Student: The target is ribosome-binding factor A from Dehalococcoides mccartyi: MSRRIKKLNQLFRADISALLQKEIRDPRLDTLLSVNEVDISEDMRHANVYVSHLAGDEHKDEILAALNAAAGFFRTEIAKKTDIRYMPVFHFVWDITIERGVRLNTLIDQVIHHQPED

The starting design is a 69-residue minibinder: SRRREALKRAYLRLEEIARRNGASLAAAEDFFLRMARAVAGDDEEERRVRRSEARSPELREIYEELRAQ

The predicted pose of the binder on its target:
């Protein structure tokens, strides 16, 4: 995977997450929903967007239906602020990976880094 | 510090919820960061957190304990 695609994956993950928080008002798409990873295809025509929900998969089908129905909105909004020739089509899929690592102390430091503990 | 310990406690409880529900640990991390931003004064995040916790007394308890610190 090229360095450019890795950067775009991170950018799109952040942008989709922000749009979900600020612009989407569908009650099925609440704050327990997480955008975990974006995987842009090599030809840049498609991107898989991996999501999970803190409460589990009880409403998985409804969540994915709502996200995929809104895929055009995400694509259009991100295209406005991304300088690329072709914006990939987004496909939302459920993330079944449970081994995504968490560095607890790094996470805590992120929250309080501007206020030293001592 | 008390705040650092409270943050650790809140995260570990969210992690346990994720494991119990078969959810990705990224979901626990994301909600934790949203709670922390809400406690730090982001009113929009607090409104969103409050809507999500209305359906979960456990999440409400975690958030209120974090706010108390």
């Amino acid at each position: 995977m090229s360095r450019r695609i890795k950067k775009l994956n991170q950018l799109f993950r952040a942008d989709i997450s922000a749009l979900l928080q600020k612009e989407i008002r569908d009650p099925r798409l609440d704050t327990l929903l997480s955008v975990n990873e974006v995987d842009i295809s090599e030809d840049m025509r498609h991107a898989n967007v991996y999501v999970s929900h803190l409460a589990g998969d009880e409403h998985k089908d409804e969540i994915l239906a709502a996200l995929n129905a809104a895929a055009g909105f995400f694509r259009t909004e991100i295209a406005k602020k991304t300088d690329i020739r072709y914006m990939p089509v987004f496909h939302f899929v459920w993330d079944i990976t449970i081994e995504r690592g968490v560095r607890l102390n790094t996470l805590i430091d992120q929250v309080i880094h501007h206020q030293p503990e001592d | 510090s008390r705040r650092r310990e409270a943050l650790k406690r809140a995260y570990l409880r969210l992690e346990e919820i994720a494991r119990r529900n078969g959810a990705s640990l990224a979901a626990a991390e994301d909600f934790f960061l949203r709670m922390a931003r809400a406690v730090a004064g982001d009113d929009e995040e607090e409104r969103r957190v409050r809507r999500s916790e209305a359906r979960s007394p456990e999440l409400r308890e975690i958030y209120e304990e974090l706010r108390a610190q």

What is the site like?

Tutor: It spans the target's helix around Q21, loops and strands including T31 to N36 and S52 to A55, and a stretch from D95 through another helix to the C-terminal tail. All structures and binding effects here come from computation, not measurement.

Student: With the starting design as our reference, would the binder bind better or worse after Y11W and A18V?

Tutor: Worse, by prediction. Both changes are in helix 1, but neither design has a reliable placement on the target, so contacts cannot say why.

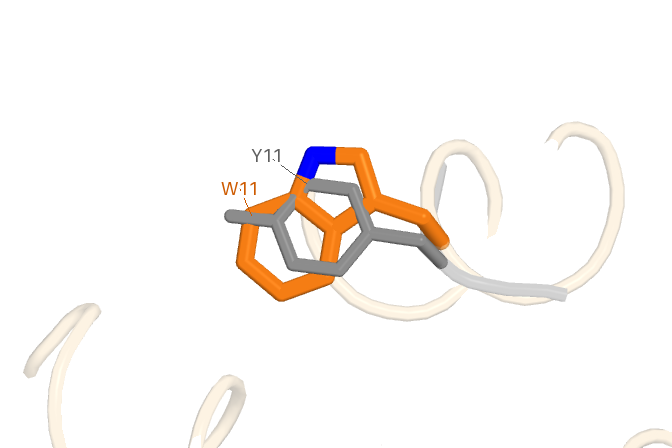
Y11W is shown with the old binder laid onto the new pose and no target residue near enough to draw; close-ups color old side chains gray, new ones orange and target residues blue. Each close-up shows one of several predicted models, with close polar atoms joined by dashes; the text counts only contacts that most of the models share.

Student: What do A27M and R34Y do to binding?

Tutor: They are predicted to weaken it. With these helix 2 changes, the pose remains too uncertain to interpret.

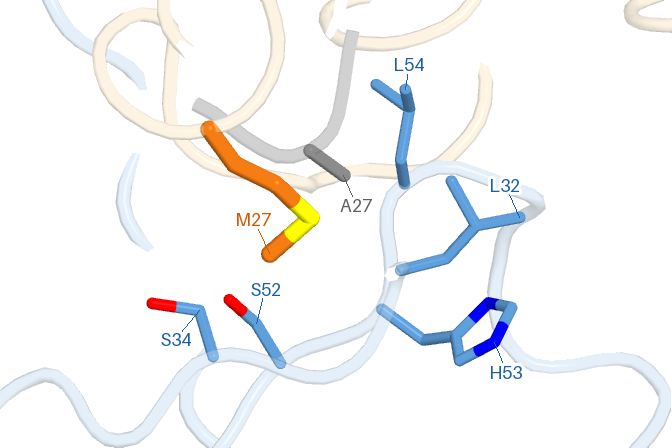
A27M is shown with target L32, S34 and S52 to L54.

Student: Is the candidate with N21I and F32Y a stronger binder than the reference?

Tutor: No, it is modelled as weaker. Changing helices 1 and 2 this way again gives no dependable contacts.

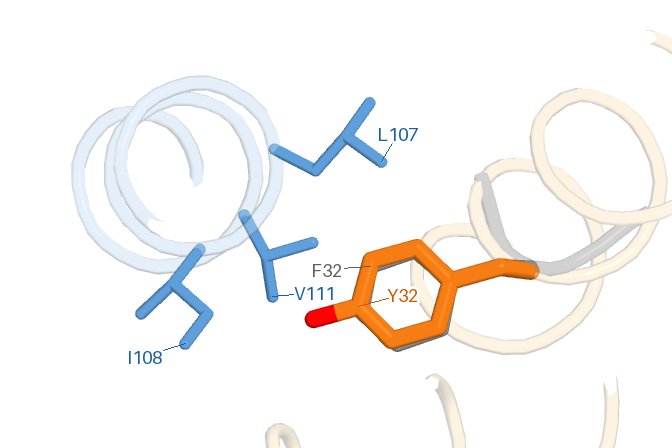
F32Y is shown with target L107, I108 and V111, the old binder laid onto the new pose.

Student: I'm worried K8Q, Y11L and S56R might wreck binding. Should I be?

Tutor: No, they are expected to enhance it, and this becomes the reference. A credible pose appears: in helix 1, Q8 and L11 rest against target L104 and I108, with L11 also reaching L107. The binder's loop residue R56 meets target L32 and A55. Leucine plausibly suits that hydrophobic target helix, but the three changes share the credit.

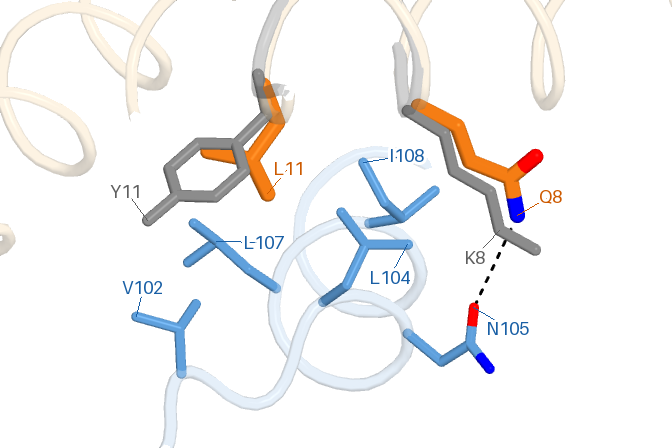
Y11L and K8Q are shown with target V102, L104, N105, L107 and I108.

Student: Would binding be better or worse after N21F and S52H?

Tutor: Far worse, by prediction. In the reference, N21 in helix 1 hydrogen-bonds to the backbone of target L54, and S52 in helix 3 to target T31. The candidate has no reliable pose, perhaps because rings cannot replace these small polar contacts.

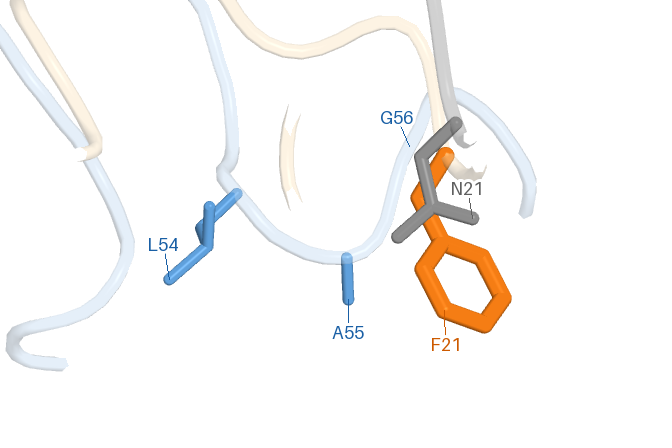
N21F is shown with target L54, A55 and G56, the candidate laid onto the earlier pose.

Student: What do L33Q, R34E and R56Y do?

Tutor: They weaken predicted binding. In helix 2, L33 lies against target L107 and R34 against target Q21, while loop residue R56 touches target L32 and A55. Afterward the placement is uncertain. Lost hydrophobic contact or the charge reversal could contribute.

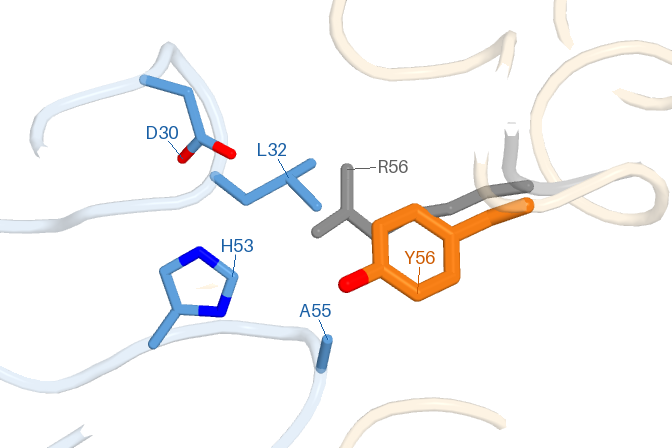
R56Y is shown with target D30, L32, H53 and A55.

Student: Is the S24P candidate stronger than the reference?

Tutor: No, it is computed to be far weaker. Binder S24, in the loop before helix 2, only grazes target N36, S52 and T97, yet proline leaves no trustworthy pose. The loop may need the flexibility or hydrogen-bond donors that proline removes.

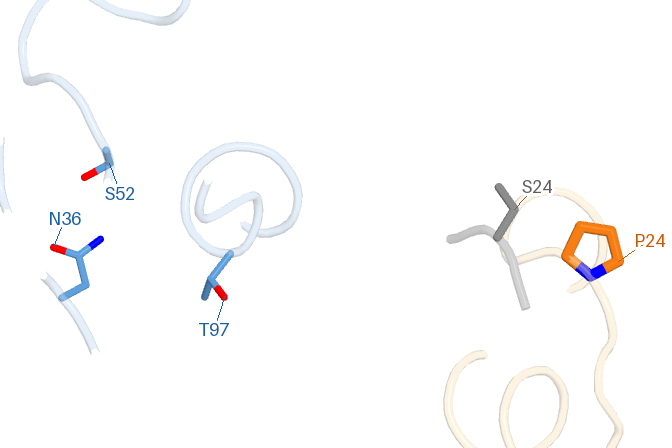
S24P is shown with target N36, S52 and T97.

Student: Should I worry about D30T and L33F?

Tutor: No, predicted binding improves, and both helix 2 changes enter the reference. T30 keeps the hydrogen bond that aspartate makes to target S34, and F33 reaches beyond target L107 to Q110 and V111. Binder R34 gains a hydrogen bond to the backbone of target L33, and binder R48 meets target Q21, though binder L25 and F32 lose contacts. The broader ring may help, but its effect is not isolated.

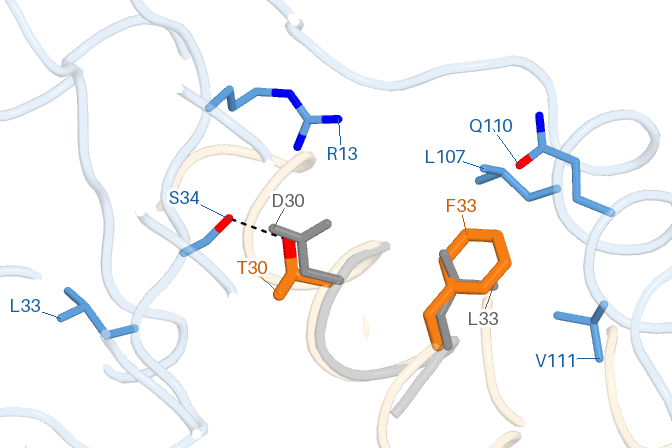
L33F and D30T are shown with target R13, L33, S34, L107, Q110 and V111.

Student: Better or worse after L7F and T30I?

Tutor: Far worse in the model, with no dependable pose. Binder L7, in helix 1, sits against target I108, V111 and I112, where phenylalanine might crowd. Isoleucine at binder position 30 has no hydroxyl to offer target S34. Either could be responsible.

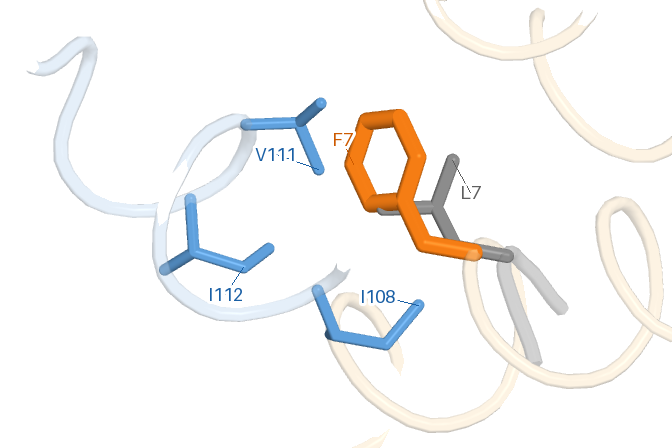
L7F is shown with target I108, V111 and I112.

Student: What does E45M do to binding?

Tutor: It greatly strengthens predicted binding and joins the reference. In helix 3, E45 only brushes target Q21 and T31, and M45 only brushes that Q21, so the contacts don't explain the gain.

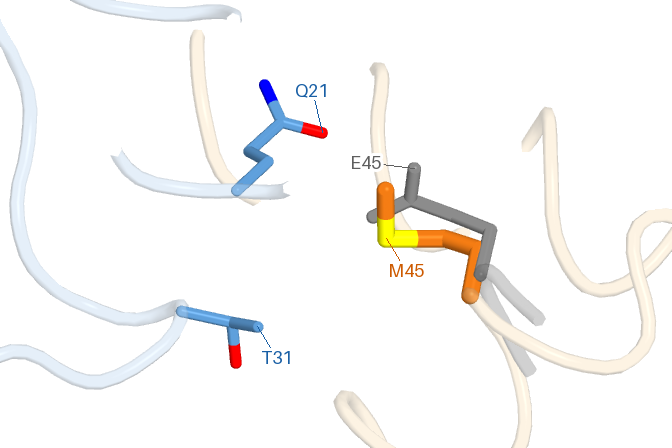
E45M is shown with target Q21 and T31.

Student: Is the L11R candidate stronger?

Tutor: No, it is predicted to be about equivalent, so the reference keeps L11. Leucine contacts target L104, L107 and I108, whereas arginine just skims L107, and binder Q8, L12 and F33 lose contacts too. This suggests that helix 1's hold on that patch is not essential.

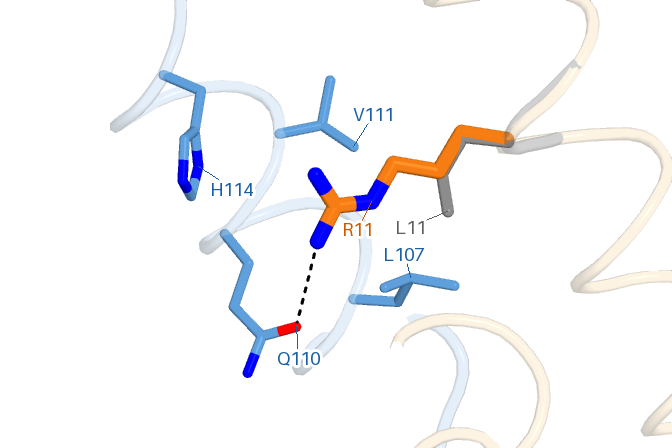
L11R is shown with target L107, Q110, V111 and H114, the old binder laid onto the new pose.

Student: I'm worried L7Q and L12S might wreck binding. Should I be?

Tutor: No, binding is expected to improve, and both carry forward. Q7 retains only a light touch on target I108, and S12 gives up leucine's contact with target L104. Binder R4, L11 and A26 also lose contacts, while binder L25 gains one with target I98. Loosening helix 1 might let helix 2 settle differently.

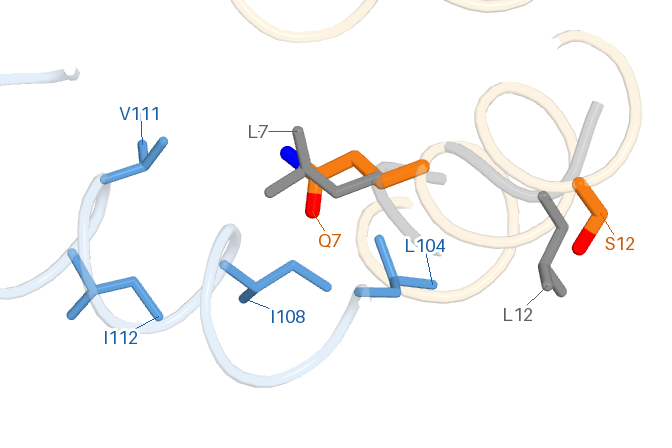
L7Q and L12S are shown with target L104, I108, V111 and I112.

Student: Would the binder bind better or worse after F31W?

Tutor: Far worse, the prediction says. Both rings at this helix 2 position contact target T31, L32 and L54, so the partners alone don't explain it. Tryptophan may be too bulky to fit well.

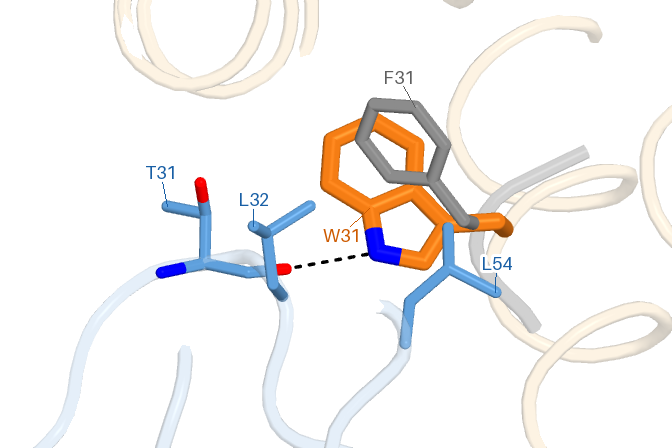
F31W is shown with target T31, L32 and L54.

Student: What do I17F and A27E do?

Tutor: They sharply weaken modelled binding. I17 in helix 1 and A27 in helix 2 both lean on target L54, and the candidate has no clear placement. Extra bulk or a charge beside that leucine could be the cause.

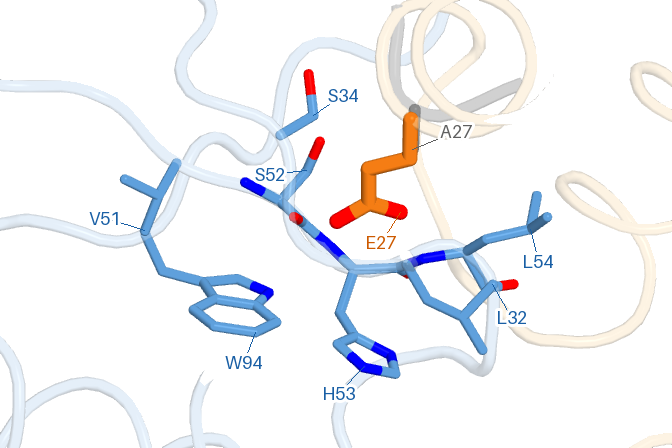
A27E is shown with target L32, S34, V51 to L54 and W94, the candidate laid onto the earlier pose.

Student: Is the candidate with L14F and T30R stronger?

Tutor: No, far weaker by prediction, and its pose is unreliable. L14 in helix 1 scarcely reaches target L54, while binder T30 hydrogen-bonds to target S34. Arginine may be too long there, though the phenylalanine could also be at fault.

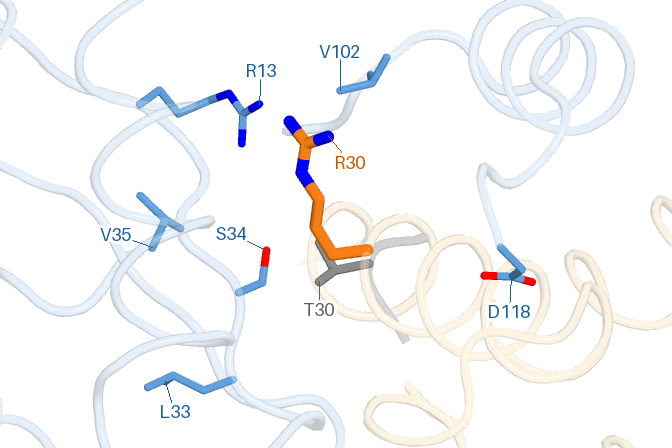
T30R is shown with target R13, L33 to V35, V102 and D118.

Student: Should I worry about L11F, A26H and S52H?

Tutor: Yes, binding is predicted to worsen greatly. F11 still meets target L104, and H26 in helix 2 still meets target N36, adding a hydrogen bond from its backbone to target S34. H52 touches target D30 and L32 but loses serine's hydrogen bonds to target T31, a plausible cost. Binder L25 also leaves target I98, and binder R37 replaces R48 in bonding to target Q21.

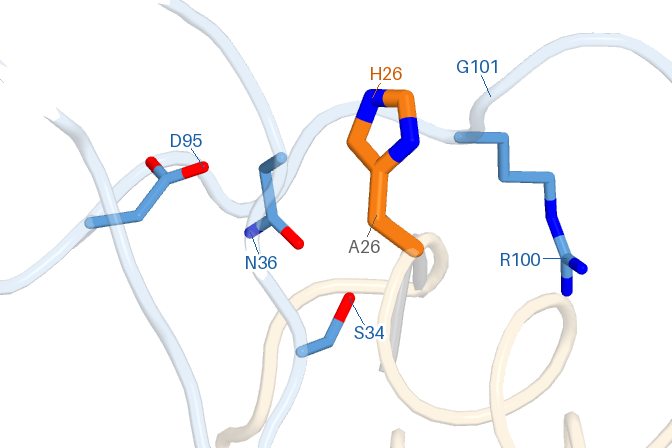
A26H is shown with target S34, N36, D95, R100 and G101.

Student: Which design comes out best overall?

Tutor: The one carrying L7Q, K8Q, Y11L, L12S, D30T, L33F, E45M and S56R, predicted to bind far better than the start: SRRREAQQRALSRLEEIARRNGASLAAAETFFFRMARAVAGDDEMERRVRRSEARRPELREIYEELRAQ

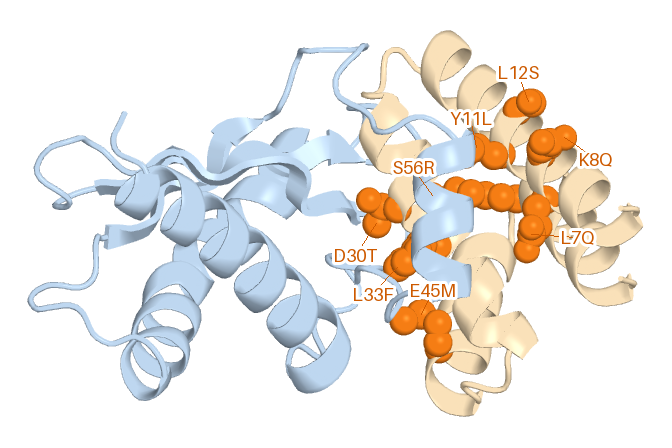
The final complex is shown with the target pale blue, the binder pale orange and side chains that differ from the start as orange spheres.

Student: What does this target want from a binder?

Tutor: The predictions favor well-fitted hydrophobic contacts centered on helix 2. Binder I17, A23, A27 and F31 gather around target L54, binder F31, R56 and L59 cover target L32, and binder F33 lies against target L107, V111 and the tail. They also favor compact hydrogen-bonding residues: N21, S24, T30 and S52 pair with target L54, T97, S34 and T31 respectively, often through the target's backbone. Binder L25 bonds backbone to backbone with target I98, while the long arginines R34 and R48 engage the region around target Q21 and T31. Methionine is preferred to glutamate at binder position 45, for unclear reasons.

On the binder, they argue against proline at 24 and tryptophan at 31. Less certainly, since the changes come in groups, they disfavor bulky replacements at 21, 27, 30 and 52, and losing the arginine at 34. Positions 7, 11 and 12 tolerate polar side chains, so not every hydrophobic contact needs keeping.